Client: A tyrosine stands out in this site on the phage tail assembly protein of Muribacter muris, touched by two helices of a 70-residue minibinder. What surrounds it?

The target is: MKQTQTVTLKNGIVRGGKTFNEISIRKALVPQLKGLSLFELYRLGADEWRALLPKISAPKLTKADFDTMTIADFTALMNAGLELIQESEDEDSEDDEDEKKSDSFLEA

The starting binder is: SDADVARNLKNIRKLAARWLRKNAPKREQARLLAEIADGHREFFAQFGISKSVQRQVNAFMERTIREAAQ

Predicted starting complex, target first:
Amino acid sequence: MKQTQTVTLKNGIVRGGKTFNEISIRKALVPQLKGLSLFELYRLGADEWRALLPKISAPKLTKADFDTMTIADFTALMNAGLELIQESEDEDSEDDEDEKKSDSFLEA
Amino acid sequence: SDADVARNLKNIRKLAARWLRKNAPKREQARLLAEIADGHREFFAQFGISKSVQRQVNAFMERTIREAAQ
């Protein structure tokens, strides 16, 4: 059951003079979504995503990181967050991994 | 790159349509997806998304909205 997704950023974020290109995003649960709107997240409301991503990222994203983040990196993080919220499985949530005998992994 | 942005935005639109199919009344799905598309257009303007990416993603979204309206 997938609870995290590692996102490889093209530009990355800078911490202490070092650049980090891999951000782990975890599945947002009710506490991380408190006060946020899933509808607004799907609308790509930038303020909503800037509020959510710090709560679900490792290393934790900060306000400064967003000021220098490329659009490709920003959209990659949003995509990962939404994939995790919608499904617990990488390719098919209605089937357990042991029972996942279908062509879905071949189609990916 | 523009290709990465387009791929991410197309996938986000697929996820949005799936979410509405599971969670919204069928007769509201096209309208709600259109509202989501409006947010995406604000995003394009806010972040200066290239016209090439916009055309790809908009064509995809219009098709998706049409399917939801059936």
């Amino acid at each position: 059951m997938k609870q995290t997704q590692t996102v490889t950023l093209k530009n990355g974020i800078v911490r202490g003079g070092k650049t980090f290109n891999e951000i782990s995003i975890r599945k947002a649960l009710v506490p991380q979504l408190k006060g946020l709107s899933l509808f607004e997240l799907y609308r790509l409301g930038a303020d909503e995503w800037r509020a959510l991503l710090p709560k679900i990222s490792a290393p934790k994203l900060t306000k400064a990181d967003f000021d220098t983040m490329t659009i490709a990196d920003f959209t990659a993080l949003m995509n990962a967050g939404l994939e995790l919220i919608q499904e617990s499985e990488d390719e098919d949530s209605e089937d357990d991994e042991d029972e996942k005998k279908s062509d879905s992994f071949l189609e990916a | 790159s523009d290709a990465d942005v387009a791929r991410n935005l197309k996938n986000i639109r697929k996820l949005a349509a799936r979410w509405l199919r599971k969670n919204a009344p069928k007769r509201e799905q096209a309208r709600l997806l259109a509202e989501i598309a409006d947010g995406h257009r604000e995003f394009f303007a806010q972040f200066g998304i290239s016209k090439s990416v916009q055309r790809q993603v908009n064509a995809f979204m219009e098709r998706t909205i049409r399917e939801a309206a059936q």

Consultant: That is the target's Tyr42, which adjoins a hydrophobic surface including Phe39, Leu44, Ile71, Phe74, Met78 and Leu82. The binder lays its first and second helices across this surface. Every structure and outcome here is a computed prediction, with no measured affinity behind it.

Client: The first trial changes the binder's Leu15 to Phe and Ala16 to Ile, in helix 1. How does it fare?

Consultant: It is inferior to the start by the score. Position 15 still meets the target's Leu82, Glu83 and Gln86, and position 16 still meets Tyr42. However, binder Asn11 loses its hydrogen bonds to target Asn79 and Glu83, perhaps because the added bulk nudges the helix.

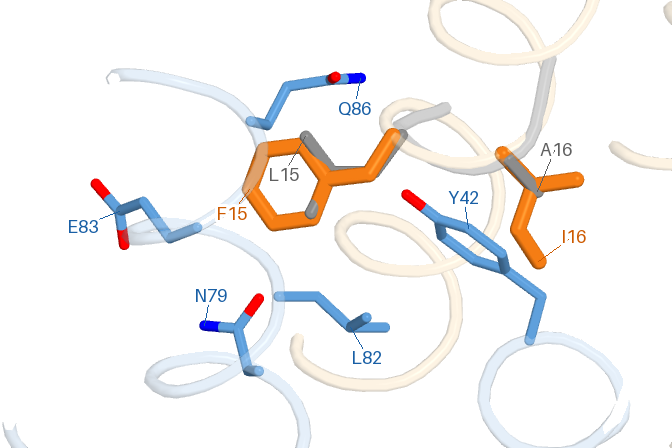
Leu15 to Phe and Ala16 to Ile near target Tyr42, Leu82 and Gln86, with the old binder overlaid on the new pose, old side chains gray, new ones orange and target residues blue. In every panel, a dashed line is a polar contact in that particular model; the discussion ignores those that don't recur across predictions.

Client: What about Leu15 to His, with Leu32 to Tyr in helix 2?

Consultant: The score is about level, so the start remains the current lead. His15 keeps the leucine's contacts and adds a hydrogen bond to target Asn79, while Tyr32 stays against target Phe39. Binder Asn11 again loses its bonds, which the new one may offset.

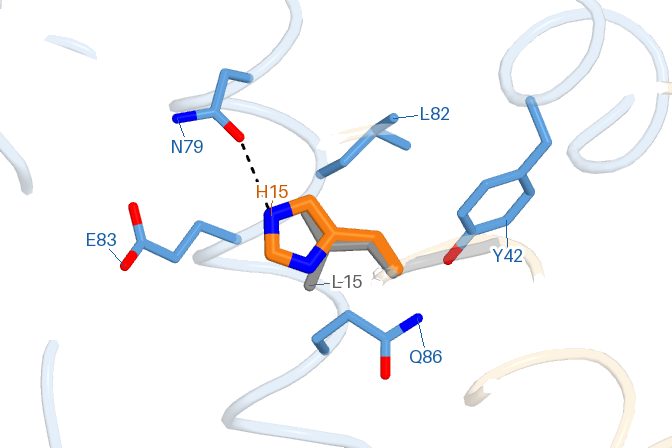
Leu15 to His near target Asn79, Leu82, Glu83 and Gln86, with the old binder overlaid on the new pose.

Client: And Asn8 to Met, Ile12 to Val and Ala16 to Leu, all in helix 1?

Consultant: Far inferior by the score. Met8 loses the asparagine's hydrogen bond to target Thr75. Valine, one carbon smaller than isoleucine, keeps target Leu44 and Leu82 but no longer reaches Met78 or Asn79. Leu16 stays on target Tyr42, while binder Val5 and Glu35 lose contacts. Looser central packing is a plausible cause.

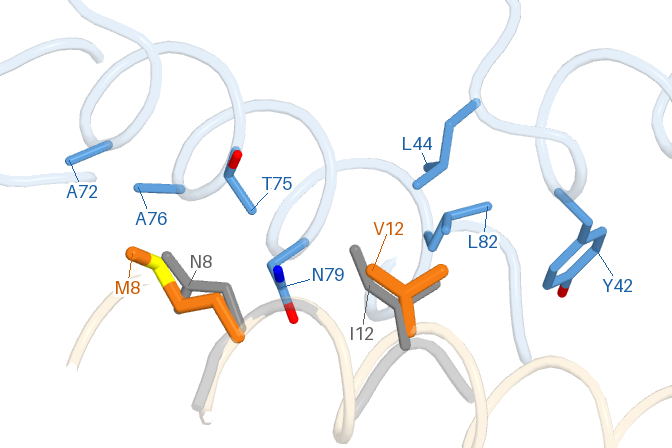
Ile12 to Val and Asn8 to Met near target Leu44, Thr75 and Leu82, with the old binder overlaid on the new pose.

Client: Suppose Asn8 goes to Asp, and His40 to Phe in helix 2?

Consultant: This pair is superior by the score and becomes the current lead. Asp8 rests against target Thr75 and Asn79, giving up Ala76 and the Thr75 hydrogen bond. His40 touches target Arg43 and Leu44 and hydrogen-bonds to the Tyr42 backbone, whereas Phe40 keeps only Leu44. A nonpolar ring may suit that leucine better, though either substitution could supply the gain.

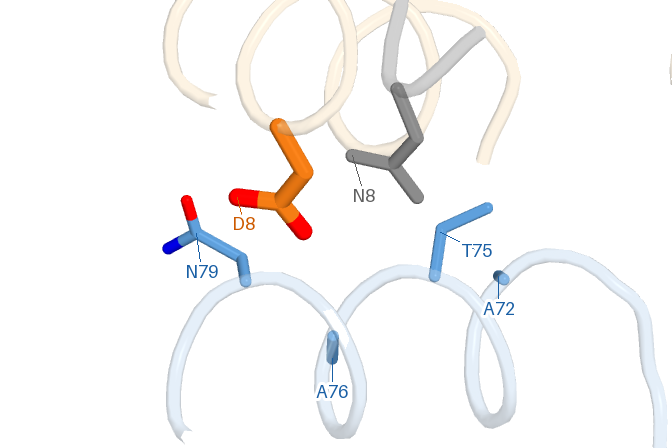
Asn8 to Asp beside target Ala72, Thr75, Ala76 and Asn79.

Client: On that lead, what do Ile12 to Tyr, Leu32 to Val and Phe43 to Leu do?

Consultant: They leave it far inferior by the score, with no reliably predicted pose. In the lead, Ile12 and Phe43 both press on target Leu44 and Met78, and Leu32 covers target Phe39. Tyrosine may crowd the center while the smaller replacements leave gaps.

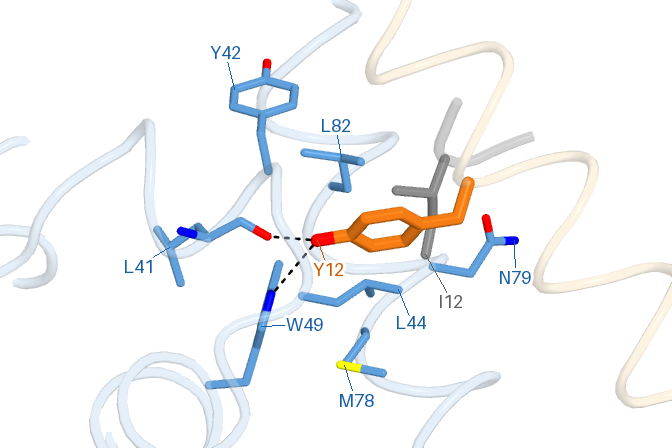
Ile12 to Tyr among target Tyr42, Leu44, Met78, Asn79 and Leu82.

Client: How about Leu15 to Ala, Phe43 to Val and Phe47 to Leu?

Consultant: By the score, that is inferior by a wide margin. Ala15 keeps only target Gln86. Phe43 spans target Leu44, Ile71, Phe74, Thr75 and Met78, but valine reaches just Leu44. Leu47 retains target Ile71 and Phe74 and loses Ala46. These smaller side chains probably leave hydrophobic surface uncovered.

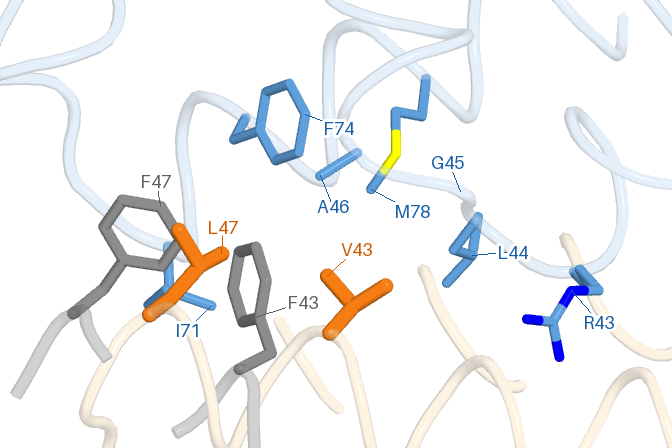
Phe43 to Val and Phe47 to Leu facing target Leu44, Ala46, Ile71, Phe74 and Met78.

Client: And Leu32 to Ser, Phe43 to Ile and Phe47 to Met?

Consultant: That trial is also far inferior by the score, and the binder's placement is uncertain. Isoleucine and methionine are hydrophobic but may not replace two broad rings over target Ile71 and Phe74. Small, polar serine presumably offers target Phe39 little.

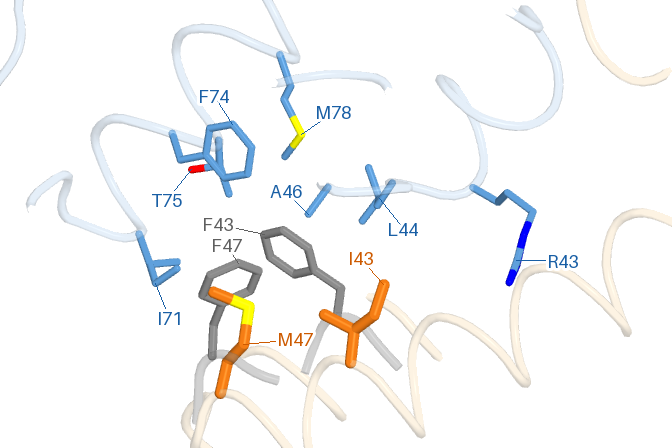
Phe43 to Ile and Phe47 to Met near target Leu44, Ile71 and Phe74, with the variant overlaid on the earlier pose.

Client: What comes of Ala3 to Pro, Gln46 to Glu and Ala68 to Met, one in each helix?

Consultant: The result is superior by the score, and all three join the current lead. The contacts do not explain it. Positions 3 and 68 have no steady target partner before or after, and position 46 only grazes target Ala46 and Arg50 either way. Glutamate might complement that arginine's positive charge, but nothing isolates its effect.

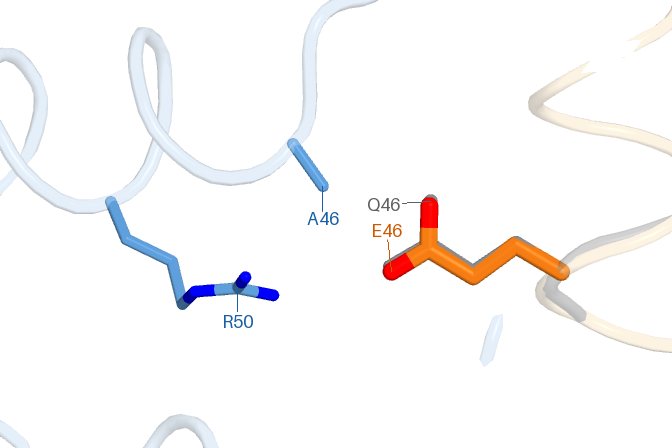
Gln46 to Glu near target Ala46 and Arg50, with the old binder overlaid on the new pose.

Client: What about Arg13 to Lys, Ile36 to Leu and Asp38 to Tyr?

Consultant: Far inferior by the score, without a dependable pose. In the lead, Arg13 has no lasting target contact and Asp38 only brushes target Arg43, while Ile36 nestles against target Phe39, Tyr42 and Arg43. Leucine's different branching is therefore a reasonable suspect.

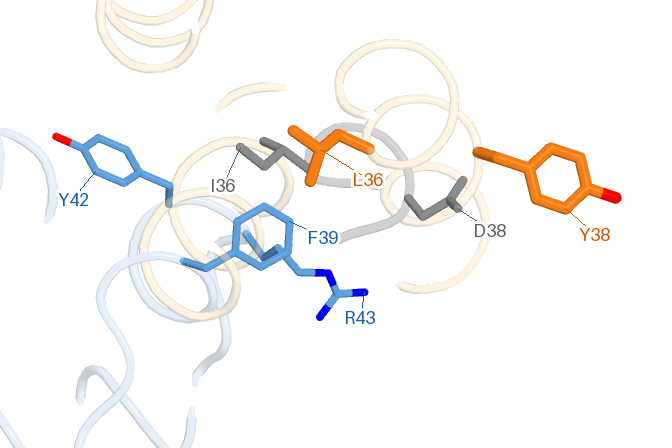
Ile36 to Leu and Asp38 to Tyr near target Phe39, Tyr42 and Arg43, with the variant overlaid on the earlier pose.

Client: And Val5 to Thr with Arg18 to Val, toward opposite ends of helix 1?

Consultant: The score rates this far inferior, and no clear docking emerges. Threonine puts a hydroxyl where Val5 meets the target's nonpolar Ile71 and Ala72. Arg18 only skims target Gln86 and Glu89, so any cost there might come from valine's weaker tendency to form helices.

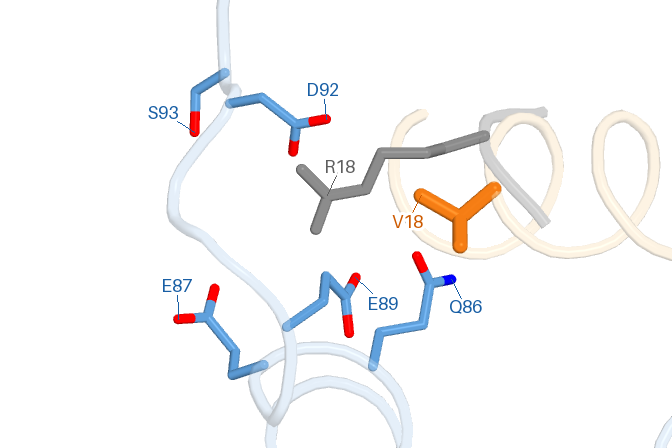
Arg18 to Val near target Gln86, Glu87 and Glu89, with the variant overlaid on the earlier pose.

Client: How do Leu9 to His, Phe40 to Ile and Glu42 to Ala compare?

Consultant: They are greatly inferior by the score, leaving the pose unresolved. Alanine cannot form Glu42's salt bridge with target Arg43. The other substitutions may disturb Leu9's fit against target Thr75 and Phe40's against target Leu44, but their effects cannot be separated.

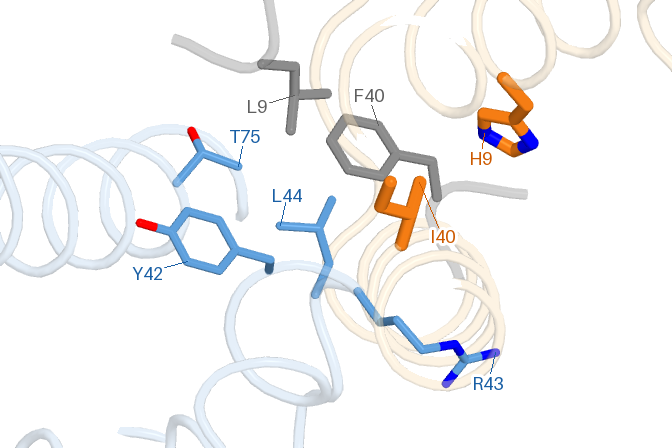
Phe40 to Ile and Leu9 to His near target Arg43, Leu44 and Thr75, with the variant overlaid on the earlier pose.

Client: Suppose Leu9 goes to Trp, and Arg63 to His in helix 3?

Consultant: That proves far inferior by the score. Trp9 keeps target Thr75, adds a hydrogen bond to it and reaches Leu44, while position 63 stays off the interface. Yet binder Ile12 loses target Met78, suggesting that the large ring gains contacts at its neighbor's expense.

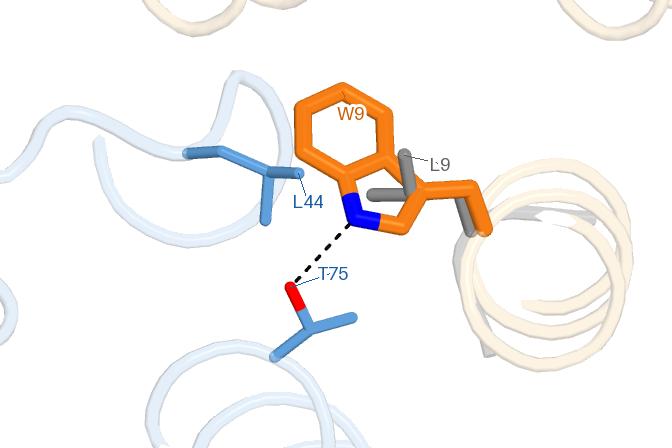
Leu9 to Trp beside target Leu44 and Thr75.

Client: What of Ile12 to Thr, Ile36 to Trp and Glu67 to Arg?

Consultant: By the score, far inferior. Thr12 loses target Met78, Trp36 keeps the isoleucine's partners, and Arg67 in helix 3 newly grazes target Asp98. The pose shifts: binder Arg13 gains a hydrogen bond to the target's Tyr42 backbone, but binder Trp19 and Glu35 leave target Phe39, and Glu35 loses its backbone bond to target Arg43. Extra bulk at 36 may displace those neighbors.

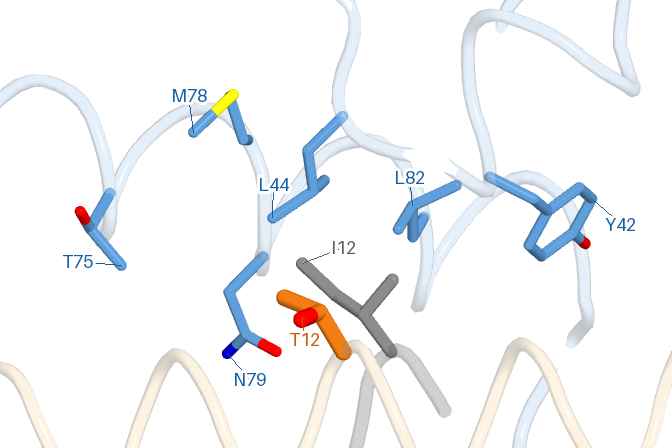
Ile12 to Thr among target Leu44, Met78, Asn79 and Leu82.

Client: And Ile12 to Phe with Trp19 to Val?

Consultant: This pair is far inferior by the score and cannot be placed with confidence. Phenylalanine may overfill Ile12's space, while valine is probably too small to replace Trp19 across target Leu38, Phe39 and Tyr42.

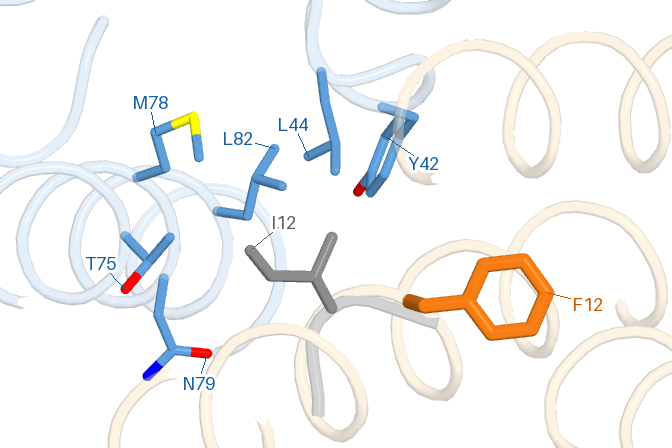
Ile12 to Phe near target Leu44, Met78 and Leu82, with the variant overlaid on the earlier pose.

Client: How about Arg18 to Lys, Asp38 to Glu and Phe40 to Met?

Consultant: It is inferior by the score. Lys18 settles against target Gln86 and gains a salt bridge with Asp90, Glu38 still brushes target Arg43, and Met40 keeps target Leu44. However, binder Asp8 leaves target Thr75 and binder Glu35 loses its backbone bond to Arg43, which may outweigh the peripheral gain.

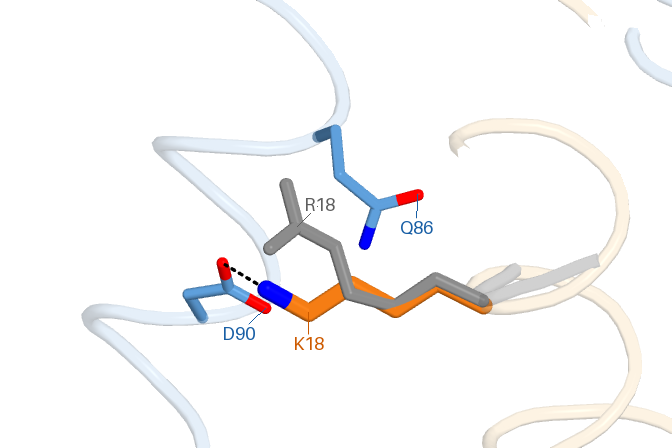
Arg18 to Lys near target Gln86 and Asp90, with the old binder overlaid on the new pose.

Client: And Val5 to Arg with Ile36 to Leu?

Consultant: Far inferior by the score, with no trustworthy pose. Arginine brings length and charge to Val5's spot against target Ile71 and Ala72. Leucine may again fit poorly beside target Phe39 and Tyr42, though it is never tested alone.

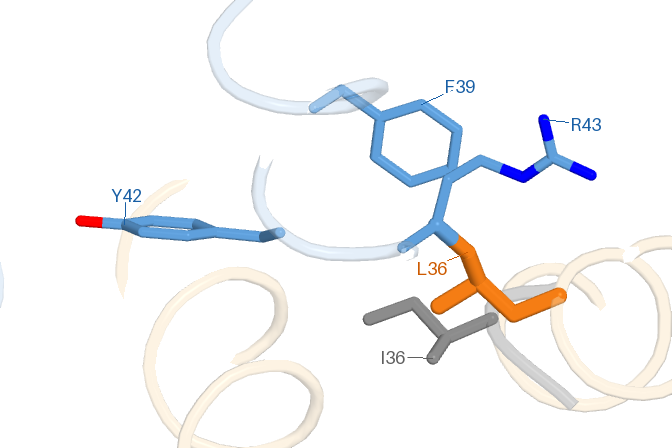
Ile36 to Leu beside target Phe39, Tyr42 and Arg43.

Client: Which design is best overall?

Consultant: The current lead, carrying Ala3 to Pro, Asn8 to Asp, His40 to Phe, Gln46 to Glu and Ala68 to Met. It is far superior to the start by the score, and its interface is confidently predicted.

Its sequence is: SDPDVARDLKNIRKLAARWLRKNAPKREQARLLAEIADGFREFFAEFGISKSVQRQVNAFMERTIREMAQ

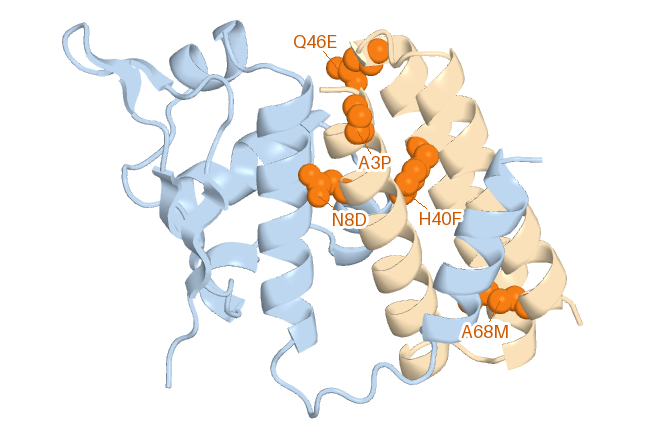
The whole final complex, with the target pale blue, the binder pale orange and side chains that differ from the start as orange spheres.

Client: So what does this target want from a binder?

Consultant: Every trial combines substitutions, so single-position preferences are inferences. The predictions favor a closely fitted hydrophobic center: binder Ile12 and Phe43 on target Leu44 and Met78, with Phe40 also on Leu44 and Phe47 over target Ile71 and Phe74. Every large setback that retains a pose loses a contact with Met78.

Around target Phe39 and Tyr42, they favor the binder's broad Trp19 and branched Ile36. At the edges, the favored design keeps small, nonpolar Val5 on target Ile71, Asp8 against Thr75, and salt bridges from binder Asp4 and Glu42 to target Lys10 and Arg43. Binder positions 15 and 32 tolerate histidine and tyrosine together.

The predictions disfavor shrinking the binder's interface aromatics, resizing Ile12, reshaping Ile36, making position 5 polar or putting a ring at 9. Above all, they favor preserving the central packing over adding contacts around it.